# Side-chain replacements in a minibinder against a sigma-70 region 4 protein

The target, an RNA polymerase sigma-70 region 4 domain-containing protein from Micrococcales, posed a problem of mixed chemistry. Its site, formed by helices and loops, interspersed nonpolar side chains with acids and arginines, so a binder had to cover greasy surface while accommodating charges of both signs. All structures and outcomes described here were computed predictions; none was measured.

Target sequence: MSTIDSPTMEELRRLRSRRSVTDLSYQRVLRALAGEMTQSEIAAQLHVTQSAVSQALKTARNVEEVRPGFSGASPYEIAQRYAAGELDRERALDELVRWPYDAIARSDGYDALIVDEPATHTLEEVVRAYREGLIDQDMYVAVGRALRSSSA

Starting binder, 92 residues: MSKRQLKQIVLREFIKILSKEDDSPEEQYELMVKLIEKAIEKDPENKEYYEKVLEYVEKKYKKFKEKYGDDATAEDFYEFAFIYIADIADEL

Computed backbone of the complex, before any changes:
């Protein structure tokens, strides 16, 4: 028997994604405020220590800015925001299809894996999002179909 | 290298192969096989994993040919393979 309040793995994945993207948003806002206020002023208003603010800013330093025209800094973050319920399906699909994926270098075997520099924000992030359940199979295939069609 | 890292590298390289717009489905399949065979030579410690990947890729290509026949396009293979490369991480 199931009720509307029974927990599901789908809800757990949604909540996990929501926690993640909320942390990213918090870190970006904190970093922006630190450009306008001292850490002591921020700490006072949050009722935490200045040392806690300093540590949070160290972590926030590594957070990539949201890309203009998109809802996240990467295809993976866009998928997280979709899974979190911040984006509807149409918006998420549009953004994932429009993302300017970095070119993937050609390879001719294992040696290319060793010398390949890390590319940022490749189509692999869409595969990862699908593998982690952030987008379903129908959405994953739709992204792939659209990207293949646009490469003519 | 951890098993997770191996899966990530294989997945990334398969995506690179599928992105070769001028290659036919057979050429892309052959490049996937060549990649794994070369990986076995270069990294025999993980031979068991690579052999599983190779068996899976061969099985999926056979199913692709059965479904689409000799008239299959690169677009057909791209869409078909896009699903199965994600399954590699989940099934192996």

The starting design engaged the target mainly through helices 1 and 4. Helix 1 lay against target I104, A105, L113, L123 and V127, while helix 4 met Y130, R131, Y140, V141, G144, R145 and R148. Helix 2 reached the target loop from D108 to D111. Each round introduced binder replacements into the running best, initially this design.

## Round 1: E75S/E79L

E75S/E79L likely gave a poorer binder than the running best. In helix 4, E79 had formed a salt bridge with target R145, and E75 had grazed R145 and R148. The variant could not be placed reliably on the target. Removing both acids, one for a leucine, may have left these arginines short of polar partners. The starting design was kept.

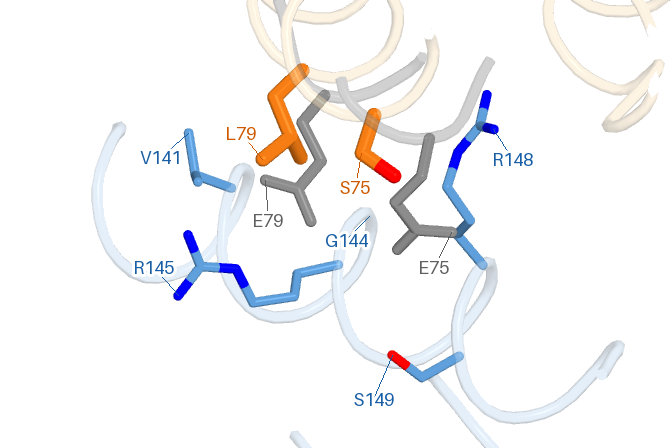
E79L and E75S near target V141, R145 and R148, with old side chains in gray, new ones in orange and target residues in blue. These views use one predicted model apiece and draw its polar contacts as dashes; the text counts only contacts that most of the models share.

## Round 2: Q8R/S19Q

In mutant Q8R/S19Q, predicted binding was enhanced. In helix 1, Q8 had only brushed target E124, whereas R8 formed a salt bridge with D116. Q19 lightly touched target L123 and S151, where serine had made no lasting contact. Binder R12 and E21 gained packing against target E124 and A152, respectively, while binder K42 lost its salt bridge to D111. Added positive charge beside the target acids plausibly helped, although it was not tested alone. Both replacements were carried forward.

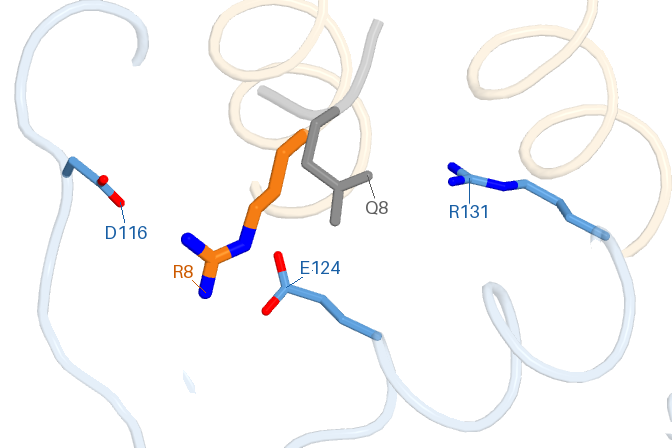
Q8R with target D116, E124 and R131.

## Round 3: R12V

R12V amounted to a downgrade in predicted binding. From helix 1, R12 had rested against target I104 and E124 and formed salt bridges with D116 and E124. With valine, no dependable binding arrangement emerged. A short, neutral side chain could presumably neither reach nor compensate these acids, and arginine was retained.

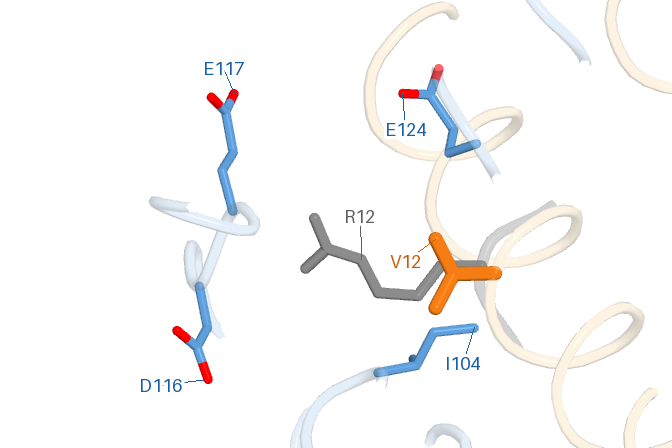
R12V with target I104, D116 and E124.

## Round 4: E13S/E21L

E13S/E21L probably made a weaker binder than the running best. In helix 1, E13 had hydrogen-bonded to target S107; serine bonded to the A112 backbone instead, still touching L113. In a binder loop, L21 preserved the packing against target R148 and A152 but lacked the glutamate's hydrogen bonds to S151 and the A152 backbone. Losing those bonds may have mattered, though the replacements were not separated. Neither was kept.

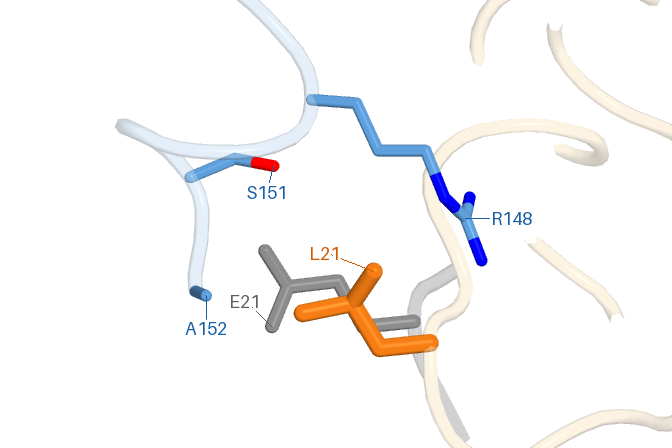
E21L with target R148, S151 and A152.

## Round 5: L18K

For mutant L18K, predicted binding was greatly diminished. L18, in helix 1, had made only glancing contact with target R148, yet the lysine variant had no credible placement. That small contact did not explain so large a loss. Lysine may have been repelled by nearby target arginines or disturbed the binder's own packing. Leucine stayed.

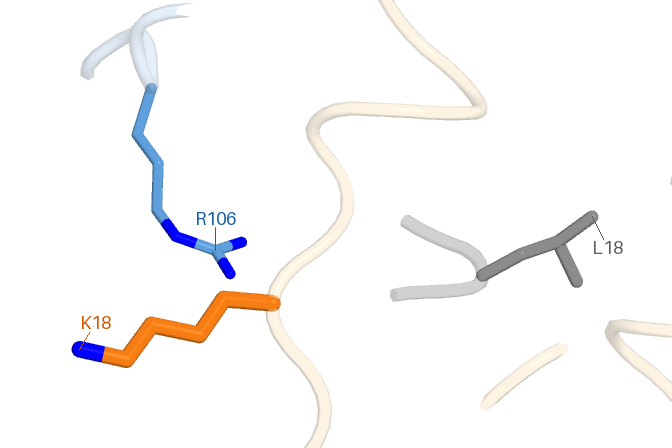
L18K, overlaid on the earlier design's pose, with target R106.

## Round 6: L11I/D90E

L11I/D90E was a step down in predicted binding. L11 in helix 1 had packed against target V127, which isoleucine scarcely reached. In helix 4, E90 added a salt bridge to the existing contact with target R131, and binder A86 gained a backbone hydrogen bond to that arginine. Poorer nonpolar fit at position 11 may have outweighed these polar gains. The pair was discarded.

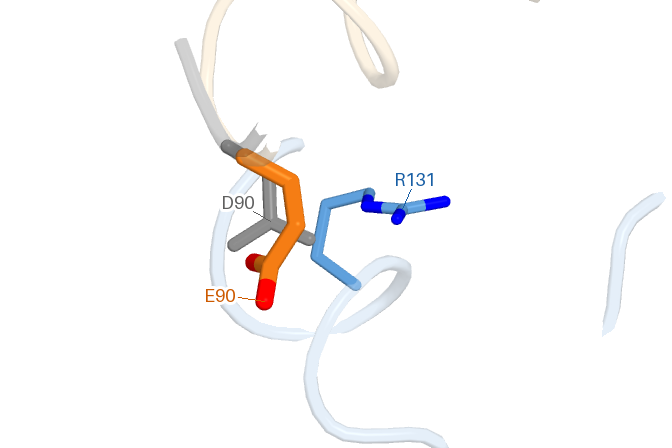
D90E with target R131.

## Round 7: K42N/I83F

K42N/I83F likely produced a far poorer binder than the running best. K42 in helix 2 had only skimmed target Y110 and D111, whereas I83 in helix 4 had sat against Q137 and V141. The variant's position on the target was unresolved. Crowding by the phenyl ring was a plausible cause, but a cost from removing the lysine could not be excluded. Both replacements were dropped.

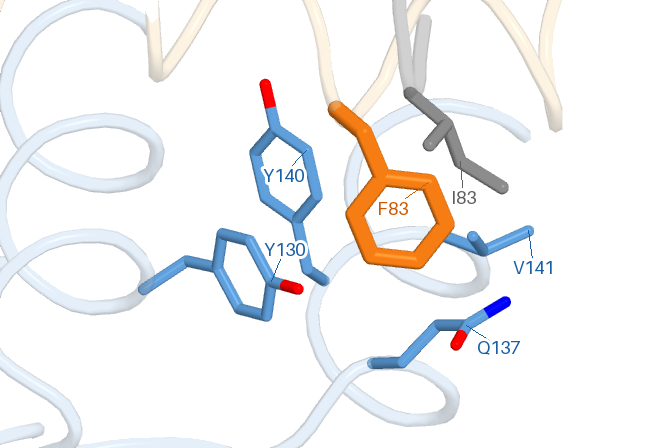
I83F with target Y130, Q137, Y140 and V141.

## Round 8: K16R/F82L

Mutant K16R/F82L showed enhanced predicted binding. In helix 1, R16 kept the contact with target I104 and lay against R106, giving up the lysine's hydrogen bond to the A105 backbone. In helix 4, L82 preserved the packing against target Y140 and G144 and the backbone hydrogen bond to Y140. Binder I83 exchanged target V141 for Y130 and Y140, suggesting that the smaller leucine let the helix settle differently. The contributions were not separable, and both replacements entered the running best.

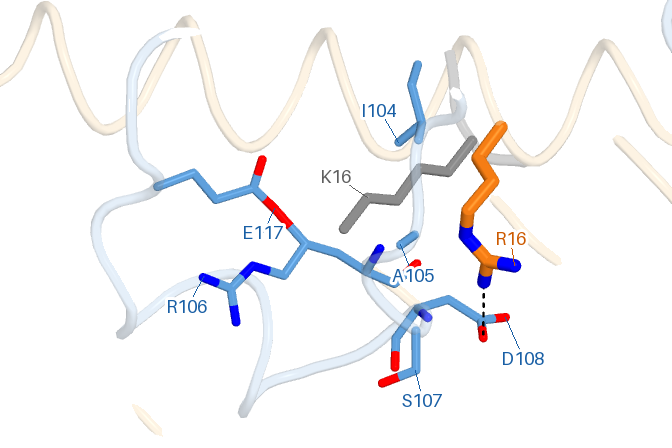
K16R with target I104, A105, R106 and S107.

## Round 9: I9M/Y50W

I9M/Y50W was a neutral change for predicted binding. In helix 1, methionine extended the isoleucine's contact with target L113 to I114 and V115. Binder L6 and V10 also met L113, while binder D43 left target Y110. Position 50, in helix 3, stayed clear of the target with either ring. Broader coverage of this loop apparently brought no net benefit, and the running best stood.

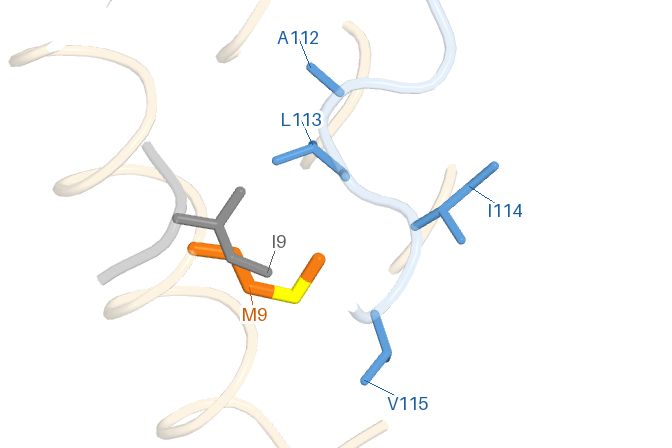
I9M with target A112, L113, I114 and V115.

## Round 10: M1F

M1F likely left the binder on par with the running best. The N-terminal methionine had just grazed target L113, and phenylalanine made no persistent contact. This terminus appeared peripheral to the interface, and the replacement was not adopted.

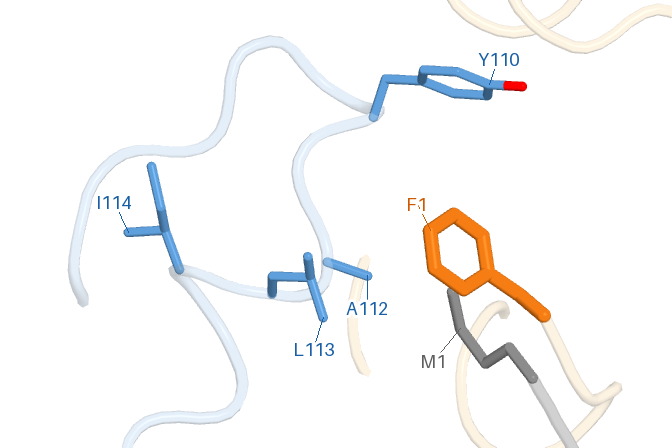
M1F with target Y110, A112, L113 and I114.

## Round 11: K20E/E79S

With K20E/E79S, modelled binding was enhanced. E20 in helix 1 lightly touched target R148, where lysine had had no stable partner. In helix 4, S79 hydrogen-bonded to target R145, replacing the glutamate's salt bridge and giving up its contact with V141. Binder E75 now packed against R145 and formed a salt bridge with R148.

An acid at position 79 was thus dispensable here. Unlike the round 1 variant, this one kept E75 and a polar group at 79, while the charge reversal at 20 may also have suited the target's arginines. Both replacements were carried forward.

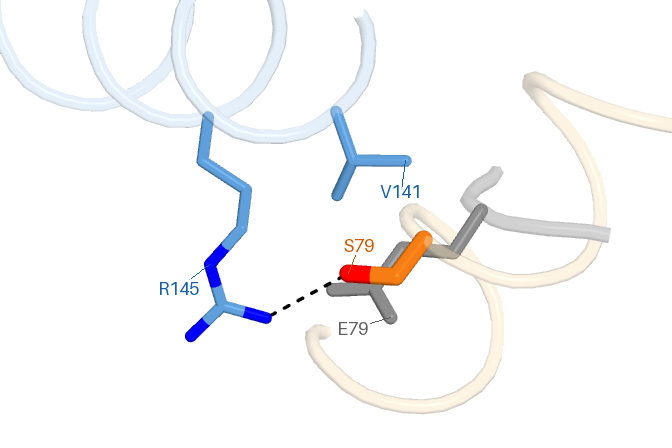
E79S with target V141 and R145.

## Round 12: Q5L/E13L

Q5L/E13L made little difference to predicted binding. In helix 1, L5 lay against target L113 as glutamine had. L13 met target G109, replacing the glutamate's faint contacts with R106 and S107. Binder E20 gained a salt bridge to target R106, while binder R8 and D90 lost packing against E124 and R131, respectively. Gains and losses seemed to cancel, and neither leucine was kept.

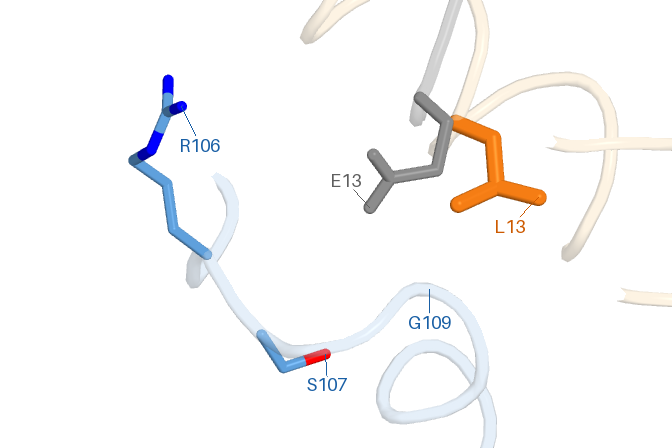
E13L with target R106, S107 and G109.

## Round 13: I15V

I15V likely yielded a poorer binder than the running best. I15 in helix 1 had contacted target I104, L123 and E124. Valine, one carbon smaller, no longer reached E124, and binder R8 lost its packing and salt bridge with the same residue. The full bulk of isoleucine probably helped seat the helix, and it was retained.

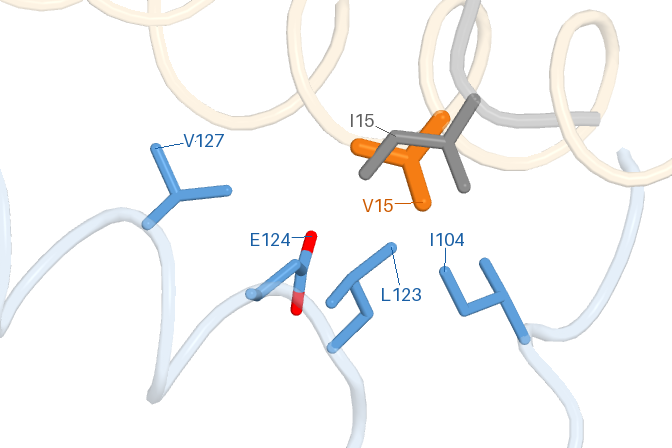
I15V with target I104, L123, E124 and V127.

## Round 14: E75D/I85T

Predicted binding was diminished in mutant E75D/I85T. In helix 4, E75 had leaned on target R145 and formed salt bridges with R145 and R148. Aspartate kept the bridge to R148 but met R145 only through a backbone hydrogen bond. T85 lost the isoleucine's slight contact with target Y140, and binder R16 left target I104. The acid's shorter reach may have contributed, as may threonine's weaker preference for helices. Neither replacement was kept.

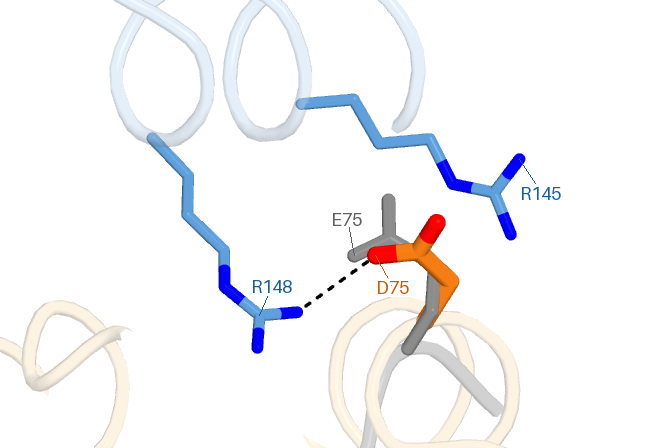
E75D with target R145 and R148.

## Round 15: Q5K/A89F

Q5K/A89F was neutral overall for predicted binding. K5 in helix 1 lost the glutamine's contact with target L113. In helix 4, F89 lay against target R131, which alanine had not reached. Salt bridges from binder R8 to target D116 and from binder E75 to target R148 disappeared, as did binder D90's packing against R131. These losses may have offset any benefit from the ring. The running best was unchanged.

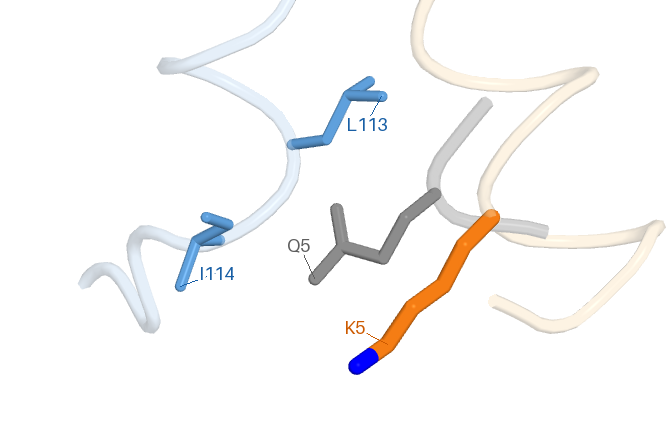
Q5K with target L113 and I114.

## Round 16: R16Q

R16Q likely gave a binder comparable to the running best. R16 in helix 1 had touched target I104 and R106, bringing like charges close together. Glutamine kept these contacts, removed the charge and hydrogen-bonded to the I104 backbone. Positive charge therefore seemed neither necessary nor especially costly here. Arginine remained.

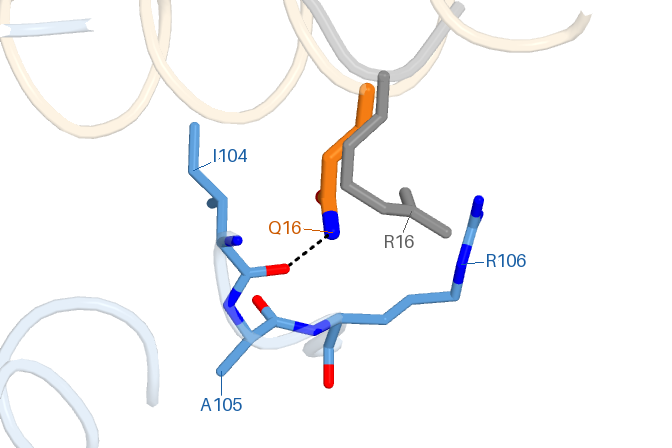
R16Q with target I104, A105 and R106.

## Round 17: A89Y

A89Y was an upgrade to predicted binding. In helix 4, tyrosine packed against target R131 where alanine had made no sustained contact, although binder L82 lost contact with target G144. An aromatic face can associate favorably with arginine's side chain, which may explain the gain. Phenylalanine had made the same contact alongside Q5K, so whether the hydroxyl mattered remained unclear. The replacement was adopted.

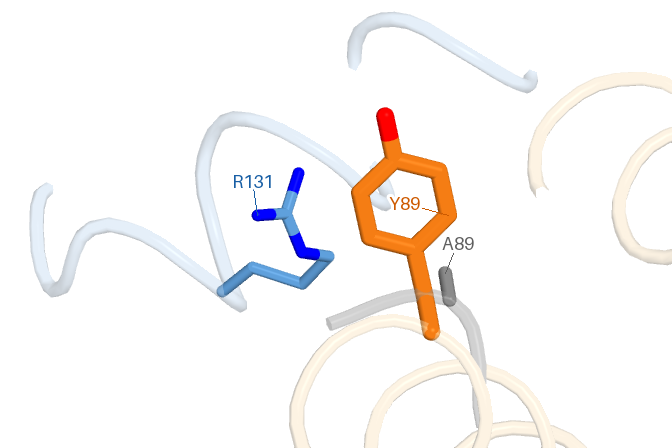
A89Y with target R131.

## The final design and the preferences of the site

The best design overall came from round 17 and carried Q8R/K16R/S19Q/K20E/E79S/F82L/A89Y. Its interface was modelled with confidence, and its predicted binding was far better than that of the starting design.

Final binder sequence: MSKRQLKRIVLREFIRILQEEDDSPEEQYELMVKLIEKAIEKDPENKEYYEKVLEYVEKKYKKFKEKYGDDATAEDFYSFALIYIADIYDEL

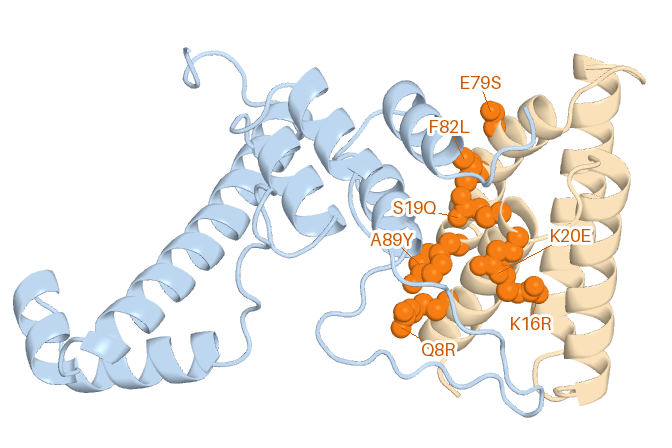
The final complex, with the target in pale blue, the binder in pale orange and side chains that differ from the start as orange spheres.

On binder helix 1, the predictions favored arginines at 8 and 12, paired with target D116 and E124. Beside them, they favored well-fitting aliphatic residues: L11 against target V127, and I15 against I104, L123 and V127.

On helix 4, they favored glutamate at 75 and a polar residue such as serine at 79, facing target R145. Binder Y78 covered target G144 and R148, while the aliphatic L82 and I83 covered Y140, Q137 and V141. Tyrosine was preferred at 89, joining binder A86 and D90 around target R131.

The predictions disfavored shortening residues 12 or 15 and placing lysine at 18. Evidence from paired replacements also argued, less directly, against phenylalanine at 83, isoleucine at 11, leucine at 21, and shortening or removing the acid at 75. Binder positions 1, 5, 9, 16 and 50 appeared tolerant, and extra nonpolar contact with the target loop around L113 offered no predicted advantage.